Side-chain replacements in an antibody against a Hexamita inflata phospholipid scramblase

The starting design is an antibody Fv modelled against phospholipid scramblase from Hexamita inflata, or possibly one domain of it. All structures and binding effects here are computed, and however plausible, none has been measured.

Target: MMVQKFYMQEKVFGFQNEFFIKNELGQDCFVVFSKLFSLAQKHSLLNCQRQELLSVENKLFSWLPTFYVKQNEQLLLTIKQECTCMSQELTITGTKNWKVLGDYFAHDFQIFENGQVVARISKAWFSWGDSFLIEVYYAQPEYVIAVVMAIHRIIEQQRRNSSNSMM

Starting design: VH: QVQLVQSGAEVKKPGASVKLSCKASGYTFTDYYINWVRQAPGQGLEWIGRINPNDGETSYAQKFQGRATLTADESTSTAYMELSSLRSEDTAVYFCARQDFLSYYLVIAYWGQGTLVTVSS VL: DIQMTQSPSSLSASVGDRVTITCRASQSVVDYLNWYQQKPGKAPKLLIYAASKLQSGVPSRFSGSGSGTDFTLTISSLQPEDFATYYCQQNFRLPYTFGQGTKVEIK

Modelled complex:
Amino acid sequence: MMVQKFYMQEKVFGFQNEFFIKNELGQDCFVVFSKLFSLAQKHSLLNCQRQELLSVENKLFSWLPTFYVKQNEQLLLTIKQECTCMSQELTITGTKNWKVLGDYFAHDFQIFENGQVVARISKAWFSWGDSFLIEVYYAQPEYVIAVVMAIHRIIEQQRRNSSNSMM
Amino acid sequence: QVQLVQSGAEVKKPGASVKLSCKASGYTFTDYYINWVRQAPGQGLEWIGRINPNDGETSYAQKFQGRATLTADESTSTAYMELSSLRSEDTAVYFCARQDFLSYYLVIAYWGQGTLVTVSS
Amino acid sequence: DIQMTQSPSSLSASVGDRVTITCRASQSVVDYLNWYQQKPGKAPKLLIYAASKLQSGVPSRFSGSGSGTDFTLTISSLQPEDFATYYCQQNFRLPYTFGQGTKVEIK
Repeated sequence: MMVQKFYMQEKVFGFQNEFFIKNELGQDCFVVFSKLFSLAQKHSLLNCQRQELLSVENKLFSWLPTFYVKQNEQLLLTIKQECTCMSQELTITGTKNWKVLGDYFAHDFQIFENGQVVARISKAWFSWGDSFLIEVYYAQPEYVIAVVMAIHRIIEQQRRNSSNSMM
Repeated sequence: QVQLVQSGAEVKKPGASVKLSCKASGYTFTDYYINWVRQAPGQGLEWIGRINPNDGETSYAQKFQGRATLTADESTSTAYMELSSLRSEDTAVYFCARQDFLSYYLVIAYWGQGTLVTVSS
Repeated sequence: DIQMTQSPSSLSASVGDRVTITCRASQSVVDYLNWYQQKPGKAPKLLIYAASKLQSGVPSRFSGSGSGTDFTLTISSLQPEDFATYYCQQNFRLPYTFGQGTKVEIK
């Protein structure tokens, strides 16, 4: 079995509405496109032919971060952060039933299906700088990438909240 | 300190059932999986299954499907393994072990002392 | 199920020797490979996790290497307390599986 590896940029320069996900050879495999000033903060995951594979959008007015993954306006996955004191956990429900465990601020977490690892995300260096290294073992890559997109949004939200409380 | 204390040795006849206990202390019982592993005399280690004490989710090796039942009692911080339709080849030491969650590794580092189950006519 | 095959089944070595034990998986386990030491009448003791990471409290003479299907445990300078049986174990896929064990005897 071949492990599929993808690199997703850790930082977005300025206000950037498009960025690439590359393989080990530096070839573009996916494009993340965000519409500026969208209420639900919709991000589209596109293939190299710029056809939309999935979209990820925030649930408005939720107590804990919740994201909807859709294809052609059909809800495929709900990604929900769980409230735990001791660990960081996401629950994914829908066409996949997954759990995410680990430390997303350290870029170090795993995705499980029925207690078995299907993907691992870690911090890595790539040609453009610090990256998520996304290793996919037993999943469609686009679903794993959608989960990583949601985690990136959680990291951004918590960074914003910490800056505000210091004020 | 993390501690897993198992029930005492059992002697059973073929066809009987056995229920072993594993009492946990020194940590939050529902935050970690409990695995069960056995070792027949002079033989290697064999994984039986595991349980998530938080929600009761279980996984079993196919060899034990239908014969092994893993349960957990949150109020007593105790995991149980029941094995039915015992045969002589079930004679073994049975270990419980806590599976730690590290962000990467899911290691099994804390083991009980083992319980000998002897099945003989 | 992922079969784990250890080599050798047993070995004899002198104090101070470098000992190498190998483990092969029937399919890739990436780096989800652990090494245990077991002495008679005792529970297994974790030595190495994630193929190469040393468990807390384990002497630095123990080291692990490998990824995918081929893994190695090395004891750089064998000590009298290292007389034991050693097992590799994969935790990549359920059911978790162990190698058959390697008995290390001191000459």

Numbering is sequential along each chain, and binder residues are marked VH or VL.

The Fv sits on the target's strands and neighbouring loops. In CDR-H3, VH F101 rests on target L101, VH L106 on target F112, and the VH Y104 backbone hydrogen-bonds to target Q110. VH R50 bonds to the backbone of target G115. In CDR-L1, VL D31 forms a salt bridge with target R120, while VL Y32 bonds to target Q110 and lies against target V117 and Y137. In CDR-L3, VL F92 meets target M1, V117, Y137 and Y138, and VL R93 and L94 bond to target Q116. Each trial is compared with the parent sequence, the best design up to that point.

Trial 1. Would VL D31L with VL Y32L hurt the binder's grip on the target?

Prediction: Yes, it would greatly weaken binding. The variant has no reliable docked structure. Leucine can neither pair with target R120 as the aspartate does nor reproduce the tyrosine's ring and its bond to target Q110. Either loss could be responsible, and the parent sequence stays.

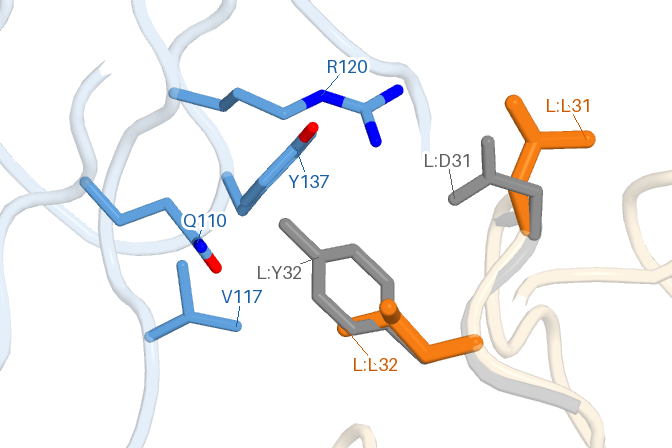
VL Y32L and D31L laid onto the parent's pose by target Q110, V117, R120 and Y137, with old side chains gray, new ones orange and target residues blue. Here and below, any dashes link polar atoms that lie close in one sampled model; the text counts only contacts that most of the models share.

Trial 2. What is the verdict on VH F101M with VH Y104H: tighter, looser or the same binding?

Prediction: Tighter. VH M101 only grazes target L101, but VH H104 keeps the backbone bond to target Q110, adds backbone and side-chain bonds to target D108, and lies against target R120. A compact polar ring plausibly suits this charged stretch of strand, although the replacements are not tested separately. Both enter the parent sequence.

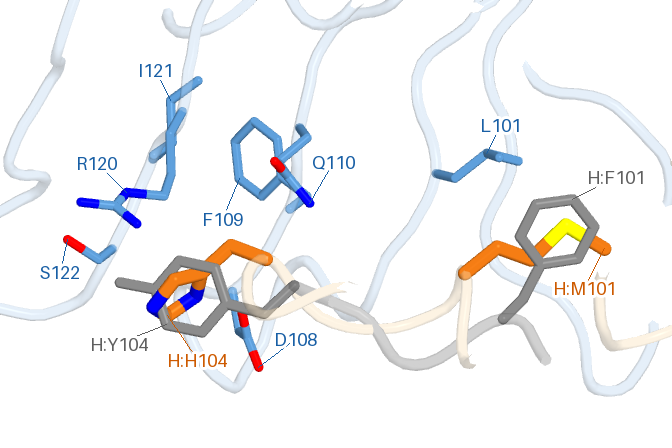
VH Y104H and F101M with target L101, D108, Q110 and R120.

Trial 3. In the model, do VL S28N, D31K and Y32G tighten or loosen the complex?

Prediction: They loosen it severely. No dependable pose emerges. VL S28 hardly reaches target M1, so the other positions are likelier causes: lysine brings a positive charge toward target R120, and glycine removes the ring lying against target R120 and Y137. None is kept.

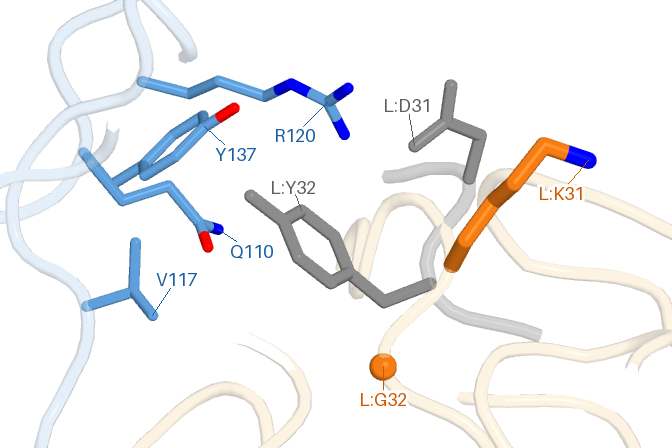
VL Y32G and D31K with target Q110, V117, R120 and Y137.

Trial 4. Is VH M101F with VL F92Y an improvement over the parent sequence?

Prediction: No, it is a long step backward. The model cannot place this variant with confidence. Phenylalanine at VH 101 is compatible with docking in the starting design, so suspicion falls on VL Y92, whose hydroxyl may fit poorly among target V117, Y137 and Y138. That remains an inference, and both replacements are dropped.

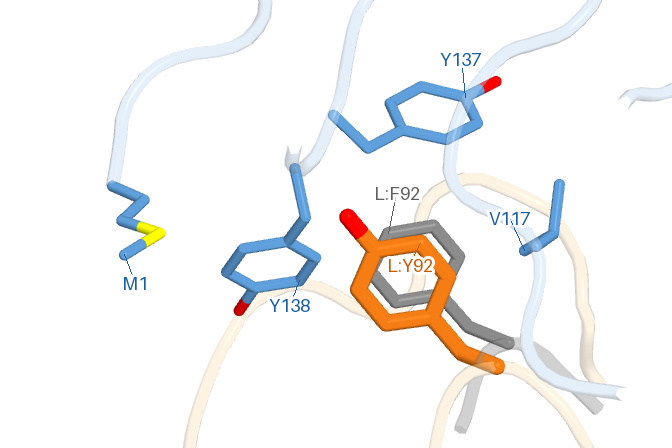
VL F92Y with target M1, V117, Y137 and Y138.

Trial 5. Would VL Y32F with VL L94V weaken the hold on the target?

Prediction: No, it would improve it. VL F32 gives up the hydrogen bond to target Q110 but still lies against target R120 and Y137, suggesting that the ring matters more than the hydroxyl. VL V94 retains the backbone bond to target Q116. Elsewhere, VH H104 reaches target S122 and VL V30 meets target V3. The pair shares the credit and is carried forward.

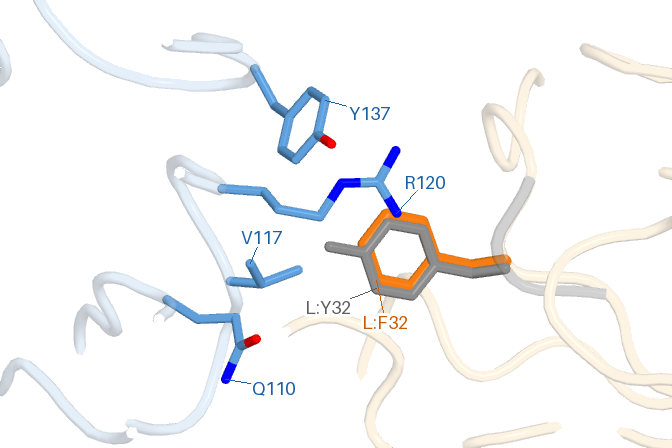
VL Y32F with target Q110, V117, R120 and Y137.

Trial 6. Do VH F29L, D31N and L102Y give tighter, looser or unchanged binding?

Prediction: Tighter. Where VH L102 only brushes the surface, tyrosine settles against target S87, L101 and G102, perhaps because glycine leaves room for a flat ring. In CDR-H1, VH 29 has no lasting target contact either way, and VH N31 touches target M86 less than the aspartate does. The tyrosine is the likeliest contributor, and all three join the parent sequence.

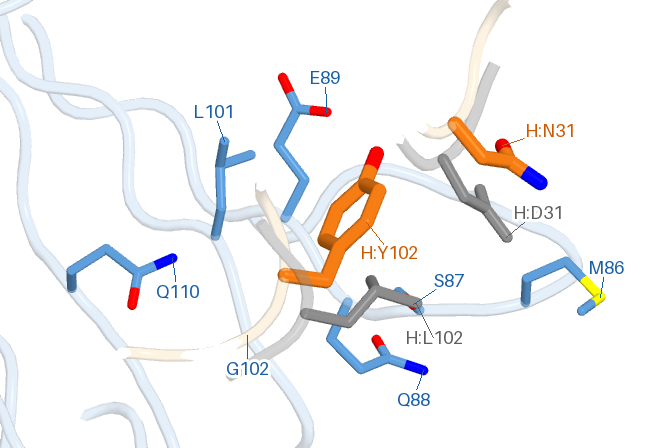
VH L102Y and D31N with target M86, S87, L101 and G102.

Trial 7. Does the modelled complex tighten or loosen with VH Y102W and VL D31T?

Prediction: It loosens sharply. No trustworthy placement is found. Tryptophan may be too bulky for the tyrosine's spot by target G102, and neutral threonine cannot form the salt bridge with target R120. The effects cannot be separated, and neither replacement is kept.

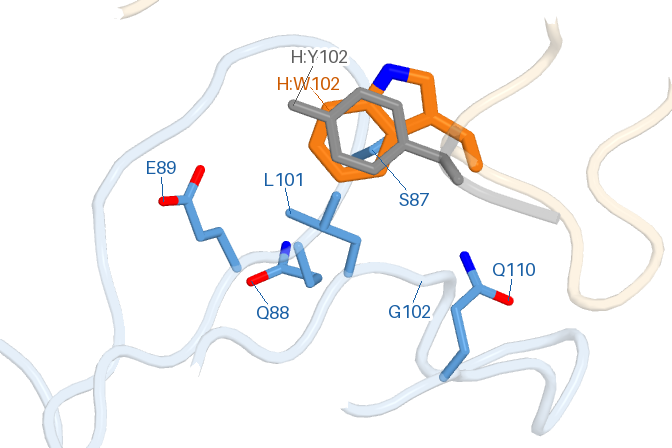
VH Y102W laid onto the parent's pose by target S87, L101 and G102.

Trial 8. Does combining VH Y102L, VL F32L and VL R93E improve on the parent sequence?

Prediction: No, it is a major setback. Docking becomes unreliable. The leucines remove the rings lying on target L101 and Y137, while glutamate shortens the side chain resting on target Q116 and Y138 and reverses its charge. Any of these could contribute, and the parent sequence stands.

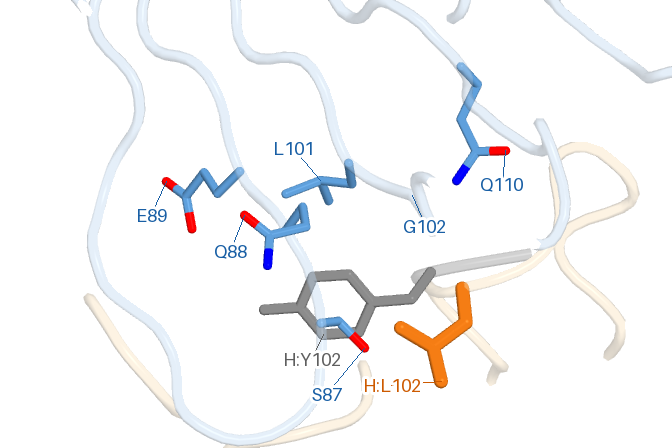
VH Y102L laid onto the parent's pose by target S87, L101 and G102.

Trial 9. Would VH Y102L with VL R93N hurt binding?

Prediction: Yes, badly. Even with VL F32 intact, the model finds no convincing pose. Earlier parents dock with leucine at VH 102, which hints that losing VL R93 matters. Asparagine may be too short to lie along target Q116 and Y138. Both replacements are discarded.

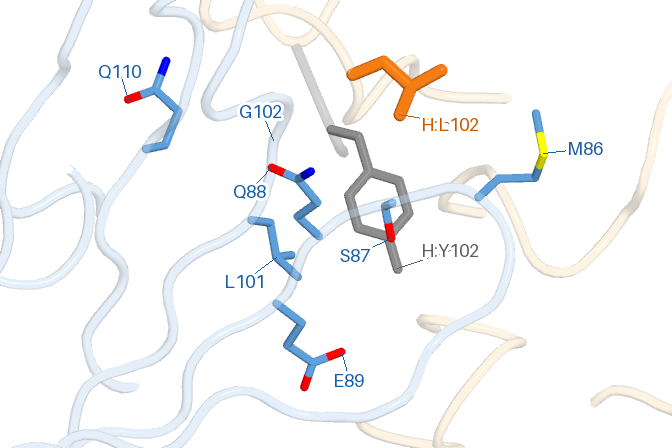
VH Y102L with target M86, S87, L101 and G102.

Trial 10. How does VH S103D with VL F32I bind: more tightly, more loosely or the same?

Prediction: Much more loosely. The pose shifts. VL I32 retains target V117 but loses R120 and Y137, and VH D103 lacks the serine's backbone bond to target Q110. Although VH H104 gains contact with target Q110, the VH R50 bond to target G115, the VH D55 salt bridge with target K99 and the VH M101 contact with target L101 disappear. A branched side chain probably substitutes poorly for the ring, and the new charge may disturb CDR-H3. Neither is kept.

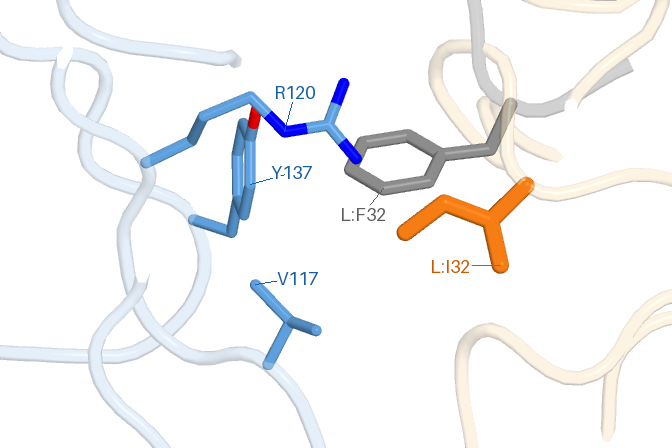
VL F32I with target V117, R120 and Y137.

Trial 11. In the model, do VL F92D and R93S tighten or loosen the complex?

Prediction: They loosen it greatly. The variant has no well-defined bound position. Small polar residues replace the large side chains covering target Q116, V117, Y137 and Y138, and aspartate probably suits that largely hydrophobic patch poorly. The parent sequence is unchanged.

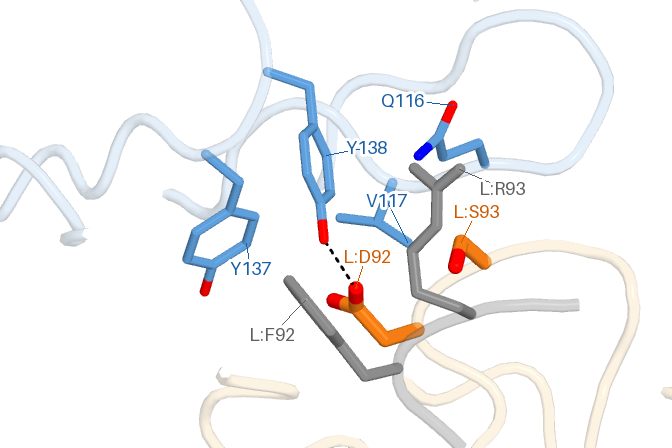
VL F92D and R93S with target Q116, V117, Y137 and Y138.

Trial 12. Is VH R50S with VH N52D an improvement for binding the target?

Prediction: No, it is a step backward. In CDR-H2, VH D52 gains a salt bridge with target K99, but VH S50 loses the arginine's bond to the target G115 backbone. VH S59 now bonds to the target N114 backbone and VH M101 meets target F112, while the VH H104 backbone bond to target D108 and contacts with target Q110 and Y138 lapse. The gains apparently fail to cover the losses, and the pair is dropped.

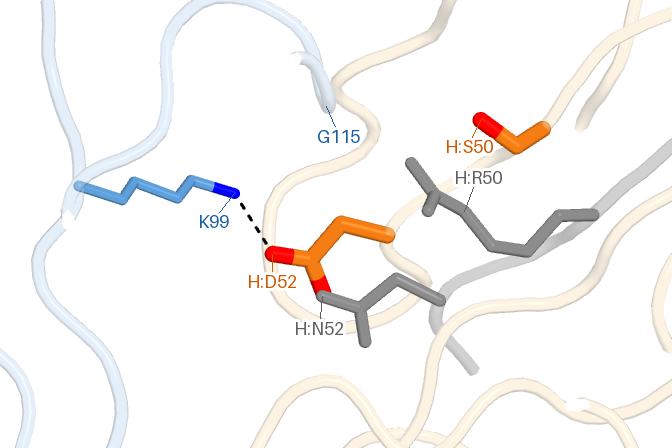
VH N52D and R50S with target K99 and G115.

Trial 13. Would VH Y33F with VL F92I weaken the binder's grip?

Prediction: Yes, it would. VH F33, in CDR-H1, sits more closely on target L101, but VL I92 trades the ring's packing on target V117, Y137 and Y138 for a bond between its backbone and that of V117. VL V94 switches its bond from target Q116 to G115, VH R50 loses target G115, and VL R93 leaves target Y138. The ring may be what holds CDR-L3 in place. Neither replacement is retained.

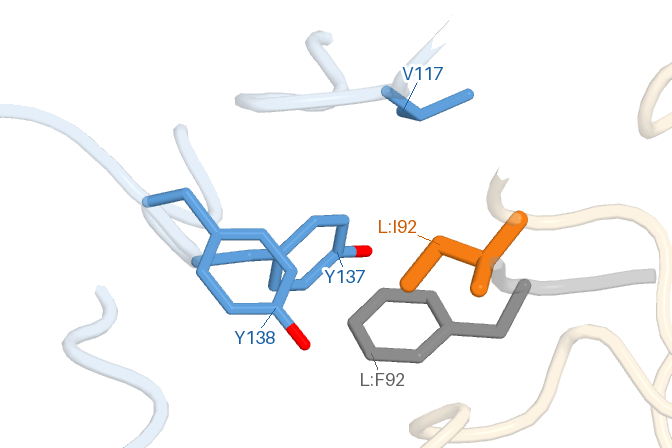
VL F92I with target V117, Y137 and Y138.

Trial 14. What is the verdict on VH Y102I with VL F32W: tighter, looser or the same?

Prediction: Far looser. VH I102 makes no sustained contact with the target. VL W32 keeps target V117 but exchanges R120 and Y137 for Q110 and F112, and VL R93 comes off target Q116. Ring size may matter at VL 32, though the loss at VH 102 could also explain the result. The parent sequence stays.

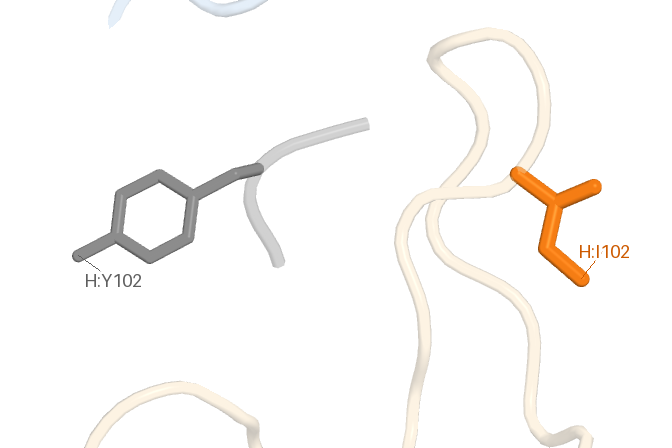
VH Y102I, with the old binder laid onto the new pose and no target residue near enough to draw.

Trial 15. Do VH R50I and VL F32A tighten or loosen the modelled complex?

Prediction: They loosen it drastically. No credible pose remains. Isoleucine's side chain cannot bond to target G115, and alanine is too small to span target V117, R120 and Y137. Both losses may count, and neither replacement is kept.

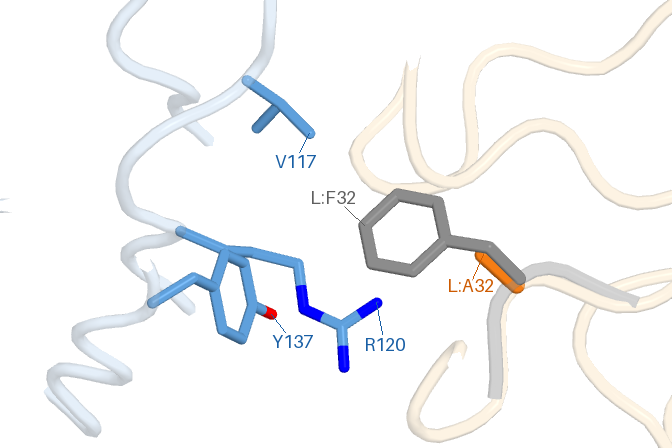
VL F32A laid onto the parent's pose by target V117, R120 and Y137.

The best design overall comes from trial 6 and carries VH F29L, D31N, F101M, L102Y and Y104H with VL Y32F and L94V. Its interface is modelled with confidence, and it is predicted to bind far better than the starting design.

Final design: VH: QVQLVQSGAEVKKPGASVKLSCKASGYTLTNYYINWVRQAPGQGLEWIGRINPNDGETSYAQKFQGRATLTADESTSTAYMELSSLRSEDTAVYFCARQDMYSHYLVIAYWGQGTLVTVSS VL: DIQMTQSPSSLSASVGDRVTITCRASQSVVDFLNWYQQKPGKAPKLLIYAASKLQSGVPSRFSGSGSGTDFTLTISSLQPEDFATYYCQQNFRVPYTFGQGTKVEIK

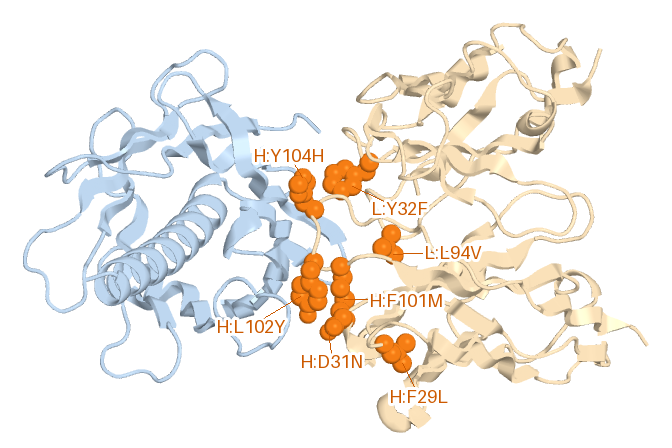
The whole final complex, with the target pale blue, the binder pale orange and side chains that differ from the start as orange spheres.

What does this target want from a binder? Since every trial combines replacements, preferences at single positions are inferences. The predictions favor phenylalanine at VL 32 and VL 92, covering target V117 and Y137, with VL R93 alongside target Q116 and Y138. In CDR-H3 they favor tyrosine at VH 102 over target L101 and G102, histidine at VH 104 by target D108, a hydrophobic VH 106 on target F112, and backbone bonds to target Q110. They also favor keeping VL D31 opposite target R120, VH D55 opposite target K99 and VH R50 at the target G115 backbone.

The predictions argue against exchanging those rings for aliphatic or small residues, enlarging VL 32 or VH 102 to tryptophan, adding polarity at VL 92, removing the negative charge at VL 31, and shortening either arginine.